Interviewer: The target is an antibiotic biosynthesis monooxygenase from Pseudomonadota, or possibly one domain of it: MTELTNIAFIRALPGKSLELGRELCALVTPTREEEGCIGYEVHQSGDDPDIWFLYENWRSAEDMEAHFDTPHFAAFSERAEMLVEGELTLHRFMRYSDVKVIEARGCAA

The starting minibinder is: NEVARRLVREAEREVEERSAGSPRKRKRFERVLRMFERSVKKLSGISDEEEPNRLVERSFSFFSLLLSIM

Backbone model:
């Protein structure tokens, strides 16, 4: 299994940024308690206070899938409907640092 | 209203398509679909025809967003 990094940018509706931030922060503790969660961080943009950035690390893609089935994510998704402008940029990454170079050794000969 | 009915049918089709072959995803996406349907019922009580349609379209956009990330 390969660790997964998930990056999300979420835009709050006008006047809803503080409320969205509170809901995102309420998600942090129960999410960090999930066995597959390596890290879960919520950030507000310094350039545009309506933009929120989530930096997530999961042990595997399967563990990230399990996150979507949790009661705390379900509760968040219901509350967020009237807080989010409908823009979300999601990017999923596999950590590339510390990948063993030896895997390519046969080609370098 | 016609916009709401059309978007509910489209949401149902998206759930069917995206959950094909995965009972786990089906359960997950059906939960999100029920949330969208509740929002449509709530919004249908608004008297201004243009405002309900705009709000239903926003609710559908959020539904679509959730399906794409889940």
């Amino acid at each position: 299994m390969t660790e997964l990094t998930n990056i999300a940018f979420i835009r709050a509706l006008p006047g809803k940024s503080l409320e969205l931030g509170r809901e995102l922060c309420a998600l942090v503790t129960p999410t960090r308690e999930e066995e597959g969660c390596i890290g879960y961080e919520v950030h507000q943009s310094g350039d545009d206070p309506d933009i929120w950035f989530l930096y997530e690390n999961w042990r595997s893609a399967e563990d990230m899938e399990a996150h979507f089935d949790t009661p705390h994510f379900a509760a968040f998704s219901e509350r967020a409907e009237m807080l989010v402008e409908g823009e979300l940029t999601l990017h999923r990454f596999m950590r590339y640092s510390d990948v063993k170079v030896i895997e390519a050794r046969g080609c370098a000969a | 209203n016609e916009v709401a009915r059309r978007l509910v049918r489209e949401a149902e089709r998206e759930v069917e398509e995206r959950s094909a072959g995965s009972p786990r995803k089906r359960k997950r996406f059906e939960r999100v679909l029920r949330m969208f349907e509740r929002s449509v019922k709530k919004l249908s009580g608004i008297s201004d025809e243009e405002e309900p349609n705009r709000l239903v379209e926003r609710s559908f956009s959020f539904f679509s967003l959730l399906l794409s990330i889940m």

Designer: All structures and binding outcomes here come from a prediction model, not from measurement.

Interviewer: The first trial gives the binder histidine in place of Arg58 and lysine in place of Met70. What happens?

Designer: It ranks far worse, and the model cannot place it reliably. Arg58 only grazes the target's Leu13, but Met70 lies against the target's Phe68 and Phe73. A charge may suit that aromatic patch poorly, though neither edit is tested alone.

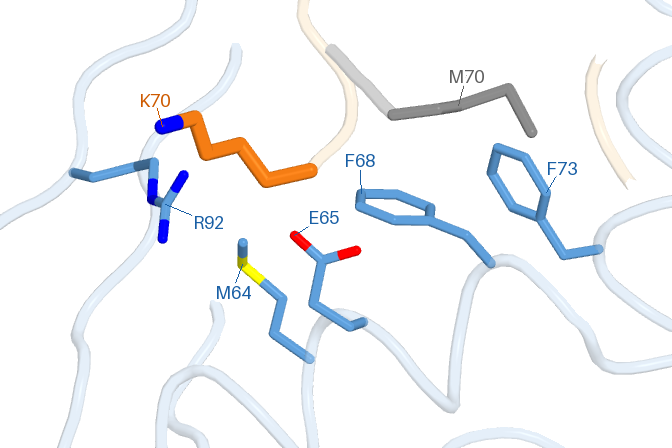
Lysine in place of Met70, overlaid on the earlier pose near target Phe68 and Phe73, with the old side chain gray, the new orange and target residues blue. Dashes in these pictures mark polar contacts in a single prediction; the discussion ignores those that don't recur across predictions.

Interviewer: What about tyrosine in place of Met35 and histidine in place of Phe62?

Designer: Predicted affinity decreases sharply, and no dependable complex emerges. Met35 rests on the target's Ser77 and Glu78, while Phe62 covers its Ala80, Glu81 and Val84. Smaller, more polar histidine may cover that largely nonpolar spot less well.

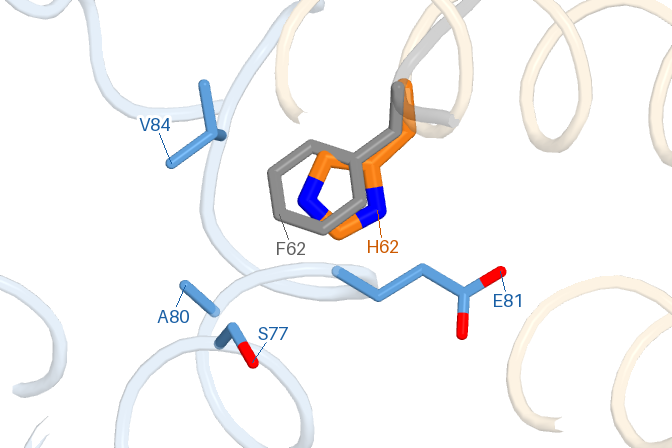
Histidine in place of Phe62, overlaid on the earlier pose near target Ala80, Glu81 and Val84.

Interviewer: And phenylalanine in place of Arg38, with arginine in place of Phe62?

Designer: This is much less likely to bind, by the model, and its position is uncertain. The edits remove both Arg38's salt bridge to target Glu78 and the ring at 62. Either loss could matter.

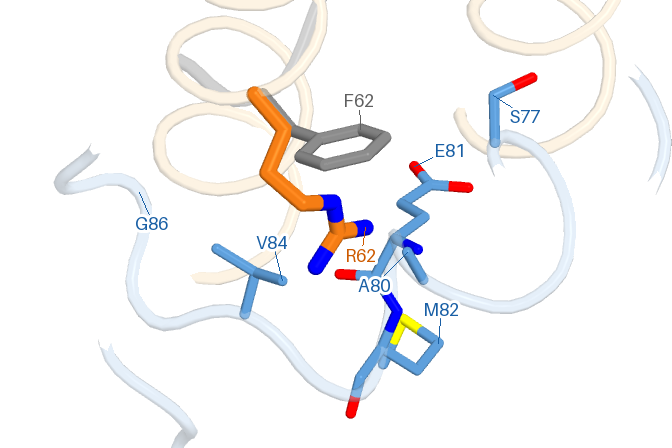
Arginine in place of Phe62, overlaid on the earlier pose near target Ala80, Glu81 and Val84.

Interviewer: How about arginine in place of Met35 and serine in place of Leu65?

Designer: The modelled interface improves, and this becomes the parent sequence. Arg35 keeps methionine's contact with target Glu78 and adds hydrogen bonds to target Ser77 and the Ala74 backbone. Ser65 still touches target Leu88, now also bonding to its backbone and meeting Glu87. These polar gains may outweigh the links that binder Arg38 and Ser39 lose, but the credit is shared.

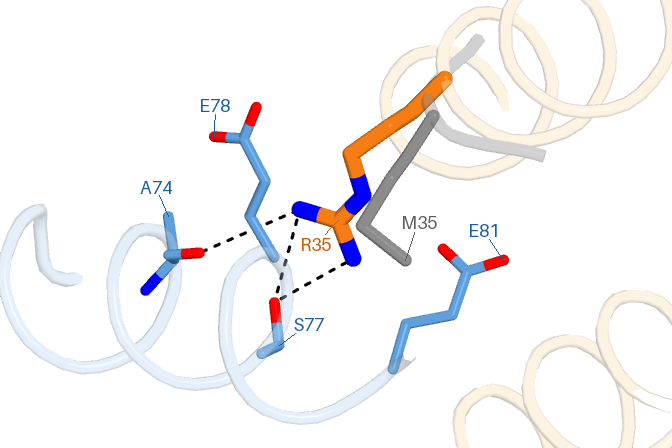
Arginine in place of Met35, with target Ala74, Ser77, Glu78 and Glu81.

Interviewer: Next come glutamate in place of Lys25, glutamate in place of Arg35 and histidine in place of Ser61.

Designer: That ranks worse than the parent sequence. Glu35 keeps a hydrogen bond to target Ser77 but loses Ala74 and Glu78. Faint contacts at binder positions 25 and 61 vanish, as does binder Arg28's salt bridge to target Glu65. Added negative charge plausibly suits this acidic surface poorly.

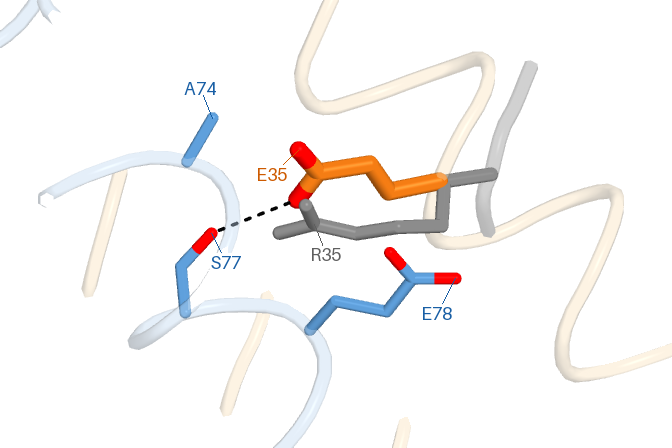
Glutamate in place of Arg35, with target Ala74, Ser77 and Glu78.

Interviewer: What follows from glutamine in place of Glu14 and glutamate in place of Val32?

Designer: A large decrease in predicted affinity, with no trustworthy placement. Neither original residue touches the target consistently, so the contacts don't explain it.

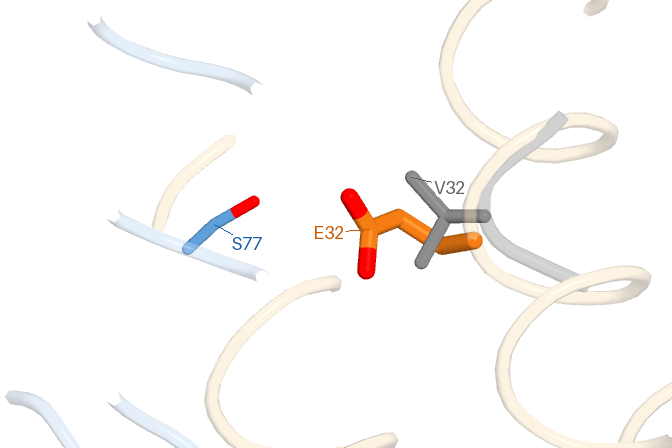
Glutamate in place of Val32, overlaid on the earlier pose near target Ser77.

Interviewer: Take leucine in place of Arg24, valine in place of Arg35 and asparagine in place of Phe62.

Designer: The design ranks far worse, without a settled binding position. It gives up Arg24's salt bridge to target Asp69, Arg35's hydrogen bonds, and Phe62's cover of target Ala80, Glu81 and Leu88. Those losses can't be weighed separately.

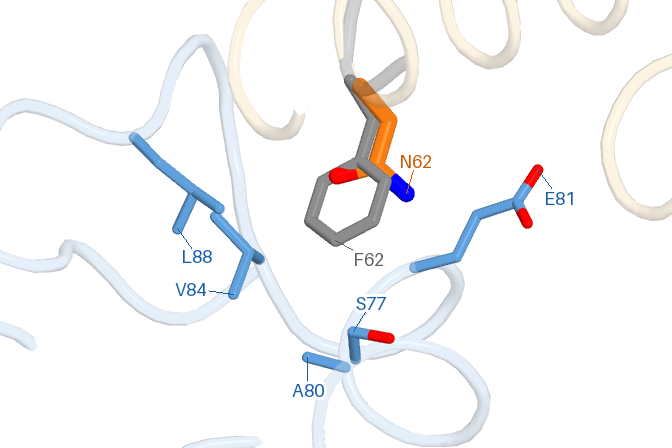
Asparagine in place of Phe62, overlaid on the earlier pose near target Ala80, Glu81 and Leu88.

Interviewer: Suppose we have tyrosine in place of Phe62, glutamine in place of Leu66 and methionine in place of Ile69.

Designer: The modelled interface deteriorates badly. Tyr62 hydrogen-bonds to the target's Ser77 backbone and Gln66 to its side chain, but both lose target Leu88, and Gln66 also loses Phe73. Met69 leaves Leu88 too, reaching target Phe68 and Phe73. The new bonds probably don't repay the lost nonpolar contact.

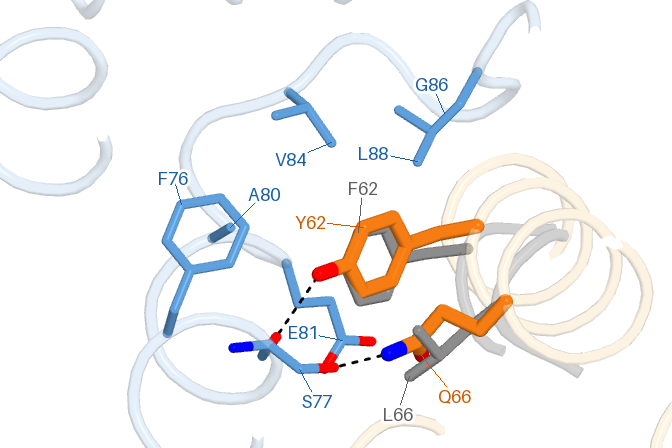
Tyrosine in place of Phe62 and glutamine in place of Leu66, with target Ser77, Ala80, Glu81 and Leu88.

Interviewer: And isoleucine in place of Arg35, with arginine in place of Leu66?

Designer: Predicted affinity decreases greatly. Ile35 touches target Ser77, Glu78 and Glu81 but cannot make arginine's hydrogen bonds. Arg66 bonds to Ser77 and pairs with Glu81, yet abandons target Phe73 and Leu88. A salt bridge may be poor compensation for leaving those hydrophobic residues.

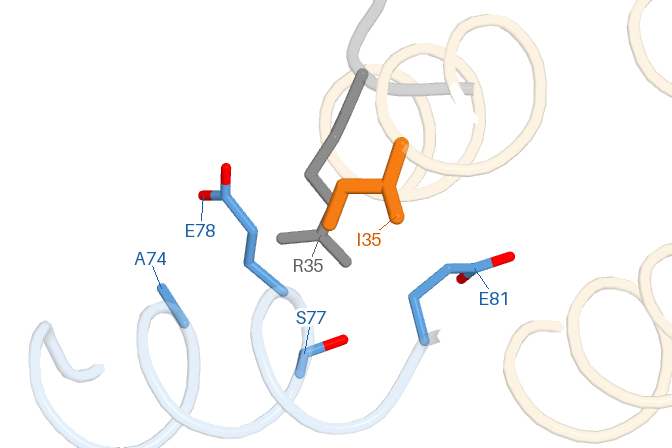
Isoleucine in place of Arg35, with target Ala74, Ser77, Glu78 and Glu81.

Interviewer: What of glutamine in place of Glu14, phenylalanine in place of Leu43 and threonine in place of Ser61?

Designer: This is more likely to bind, by the model, and all three edits enter the parent sequence. Phe43 reaches target Met82, which leucine did not hold. Thr61 settles against target Gly86, where serine only brushed Glu87. Gln14 stays out of contact. Wider nonpolar coverage may explain the gain, though no edit is isolated.

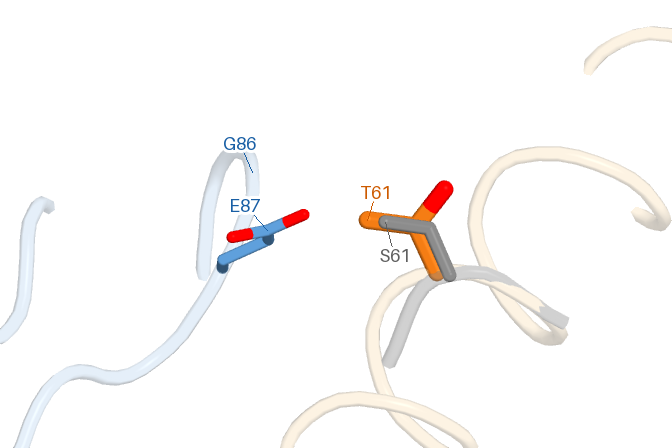
Threonine in place of Ser61, with target Gly86 and Glu87.

Interviewer: Then alanine in place of Glu2 and isoleucine in place of Leu67?

Designer: Predicted affinity is essentially unchanged, so the parent sequence stays. Neither position engages the target before or after, which fits the result.

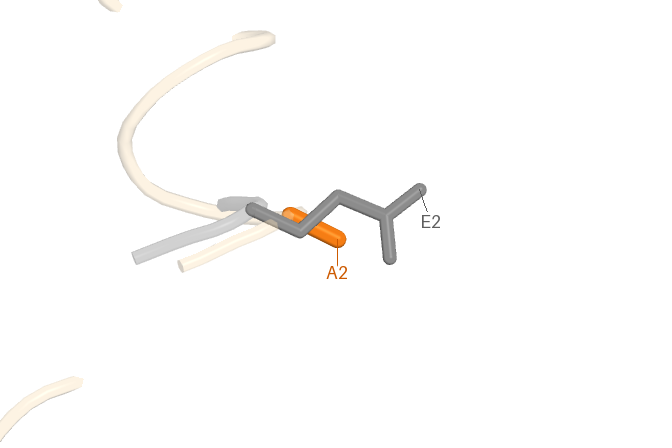
Alanine in place of Glu2, with no target residue close enough to draw.

Interviewer: How does it fare with tyrosine in place of Arg24, tyrosine in place of Arg31 and leucine in place of Ile69?

Designer: It ranks worse. Leu69 preserves isoleucine's contacts with target Leu88, Leu90 and Arg92, and Tyr31 gains target Ala74 and a hydrogen bond to Glu78. Tyr24, however, loses target Glu65 and the Asp69 salt bridge, which seems the likeliest cost.

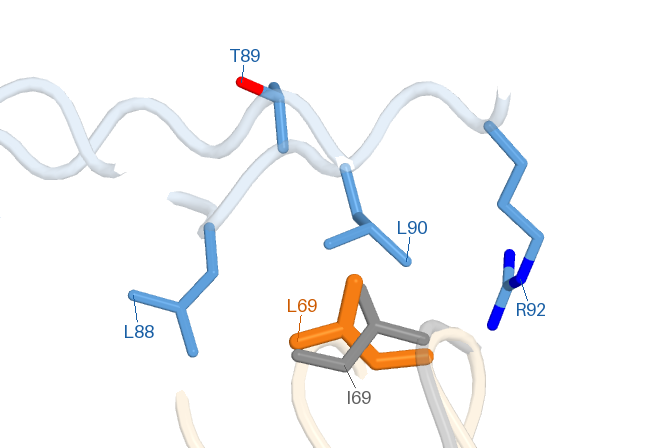
Leucine in place of Ile69, with target Leu88, Thr89, Leu90 and Arg92.

Interviewer: Consider arginine in place of Ser59 and leucine in place of Met70.

Designer: The modelled interface deteriorates markedly. Leu70 keeps methionine's partners, target Phe68 and Phe73. Arg59 leans on target Glu81 and Met82 but loses serine's hydrogen bond to Glu81, hinting that a small polar group fits better there.

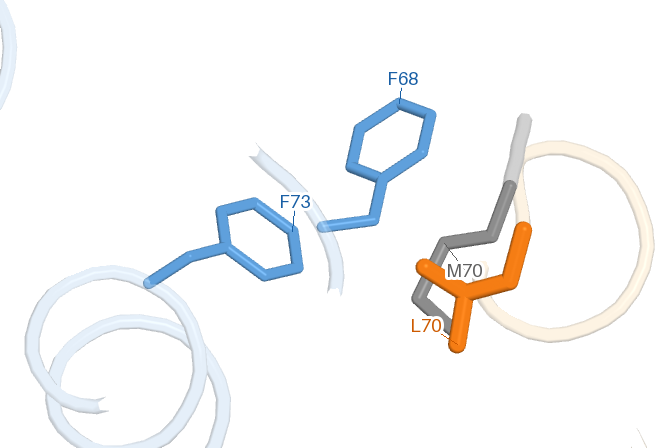
Leucine in place of Met70, with target Phe68 and Phe73.

Interviewer: What about glutamate in place of Val32 and arginine in place of Pro52?

Designer: Predicted affinity increases, and both edits are carried forward. Unlike valine, Glu32 hydrogen-bonds to target Ser77. Binder Arg35 trades its own Ser77 bond for a salt bridge to target Glu81, and binder Arg31 engages target Ala74 and the Phe68 backbone. Arg52 makes no lasting contact, though removing proline might steady its helix. Glu32 appeared earlier in a much poorer design, so its effect seems to depend on the surrounding sequence.

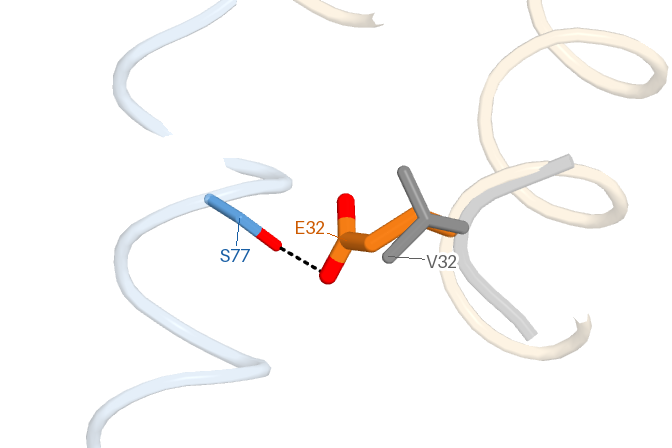
Glutamate in place of Val32, with target Ser77.

Interviewer: And glycine in place of Thr61, with phenylalanine in place of Ile69?

Designer: The ranking holds about level, and the parent sequence is kept. Phe69 retains target Leu90 and the backbone bond to Arg92, while spreading to Asn6, Met64, Phe68 and His91. Gly61 nearly lets go of target Gly86 and may loosen its helix. The effects could cancel, or both be small.

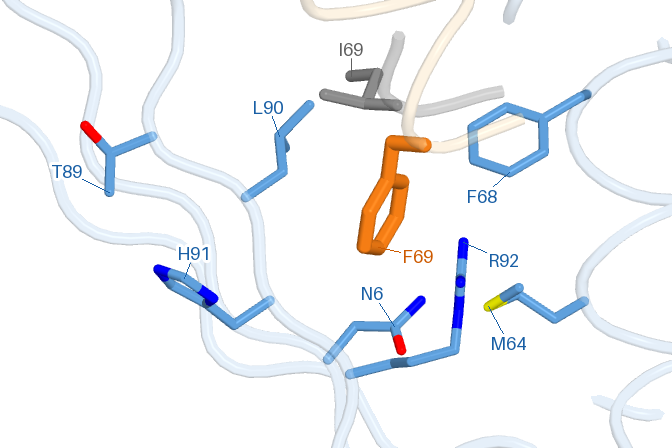
Phenylalanine in place of Ile69, with target Asn6, Met64, Phe68, Leu90, His91 and Arg92.

Interviewer: What happens with valine in place of Thr61 and phenylalanine in place of Leu66?

Designer: The binder is less likely to bind, by the model. Val61 keeps target Gly86, and Phe66 presses on target Phe73, Phe76, Ser77 and Leu88, where leucine makes only light contact. The contacts don't explain the decline, though the ring may be too bulky.

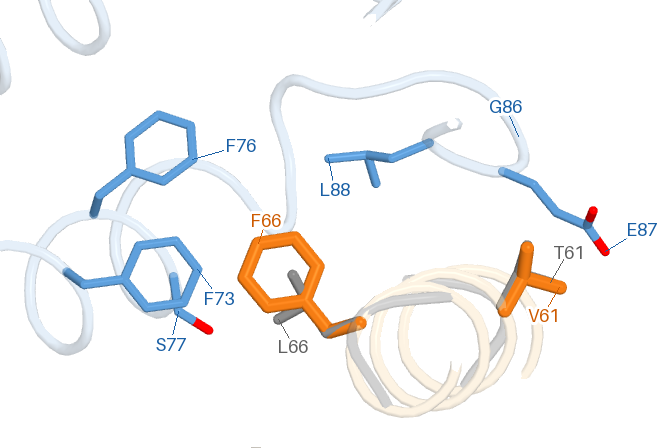
Phenylalanine in place of Leu66 and valine in place of Thr61, with target Phe73, Phe76, Ser77, Gly86 and Leu88.

Interviewer: Now asparagine in place of Arg24, alanine in place of Glu32 and phenylalanine in place of Arg58.

Designer: Predicted affinity decreases steeply. Asn24 loses salt bridges to target Glu62 and Asp69, Ala32 loses the bond to target Ser77, and binder Arg35 parts from target Glu81. Phe58 adds target Val84 to its contacts with Leu13 and Met82, apparently too little to offset the polar losses.

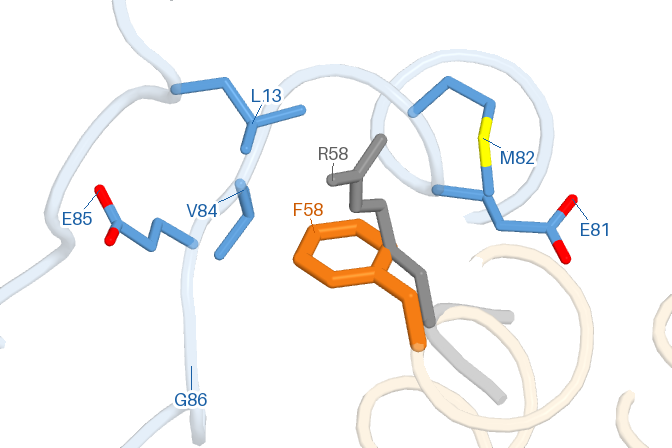
Phenylalanine in place of Arg58, with target Leu13, Met82 and Val84.

Interviewer: How about isoleucine in place of Arg38 and arginine in place of Ser59?

Designer: That ranks far worse. Ile38 loses the salt bridge to target Glu78. Arg59 replaces serine's hydrogen bond to target Glu81 with a salt bridge, while binder Arg35 switches from Glu81 to Glu78. Both designs with Arg59 fare badly, so its length may disturb this network, although it never appears alone.

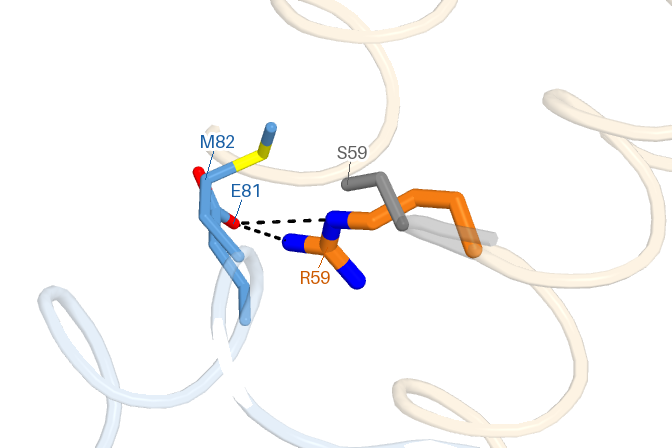
Arginine in place of Ser59, with target Glu81 and Met82.

Interviewer: And tyrosine in place of Phe62, glutamine in place of Ser65 and valine in place of Ile69?

Designer: The modelled interface deteriorates. Tyr62 again bonds to the target's Ser77 backbone and loses Leu88. Gln65 keeps serine's bond to the Leu88 backbone and adds contact with that residue, while shorter Val69 loses target Thr89. Poorer nonpolar fit at 62 or 69 may be responsible.

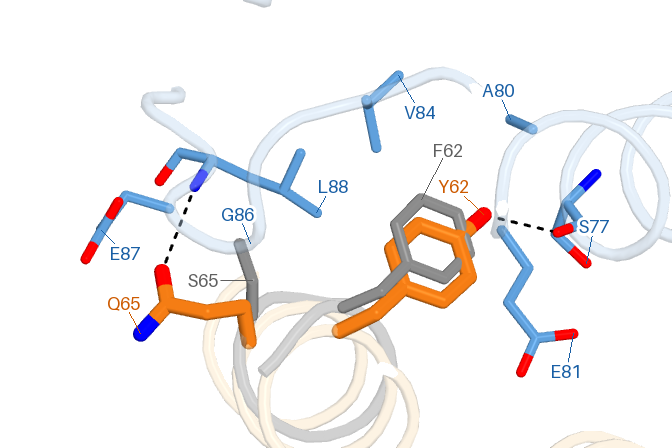
Tyrosine in place of Phe62 and glutamine in place of Ser65, with target Ser77, Ala80, Glu81, Glu87 and Leu88.

Interviewer: Which design ranks best overall?

Designer: The parent sequence carrying Gln14, Glu32, Arg35, Phe43, Arg52, Thr61 and Ser65. It ranks far better than the start, and its predicted interface is confident: NEVARRLVREAERQVEERSAGSPRKRKRFERELRRFERSVKKFSGISDEEERNRLVERSFTFFSSLLSIM

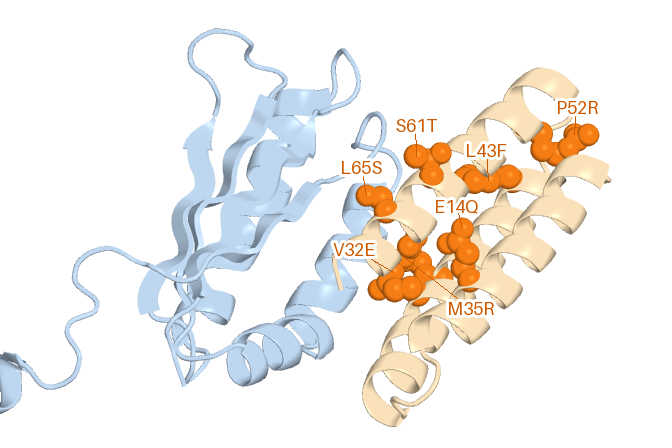
The whole final complex, with the target pale blue, the binder pale orange and side chains that differ from the start as orange spheres.

Interviewer: What does this target want from a binder?

Designer: The predictions favor arginines along the binder's second helix, facing the target's acids: Arg24 and Arg28 toward Glu62, Glu65 and Asp69, and Arg35 and Arg38 toward Glu81 and Glu78. Hydrogen bonds complete that network, from binder Glu32 to target Ser77 and from the small Ser39 and Ser59 to target Glu81.

They also favor nonpolar cover: binder Phe62 over target Ala80, Val84 and Leu88, Phe43 on target Met82, and Met70 against target Phe68 and Phe73. Binder position 69 suits a hydrophobic side chain beside target Leu90, with its backbone bonded to target Arg92. Binder Thr61 and Ser65 fit along the target loop from Gly86 to Leu88.

Designs rank worse when they give up binder Arg24, Arg35 or Arg38, put arginine at 59, or replace Phe62, even with tyrosine. At 66, leucine is favored over polar or bulkier residues. Because the edits always come in groups, these preferences are inferences, and extra contacts alone do not ensure higher predicted affinity.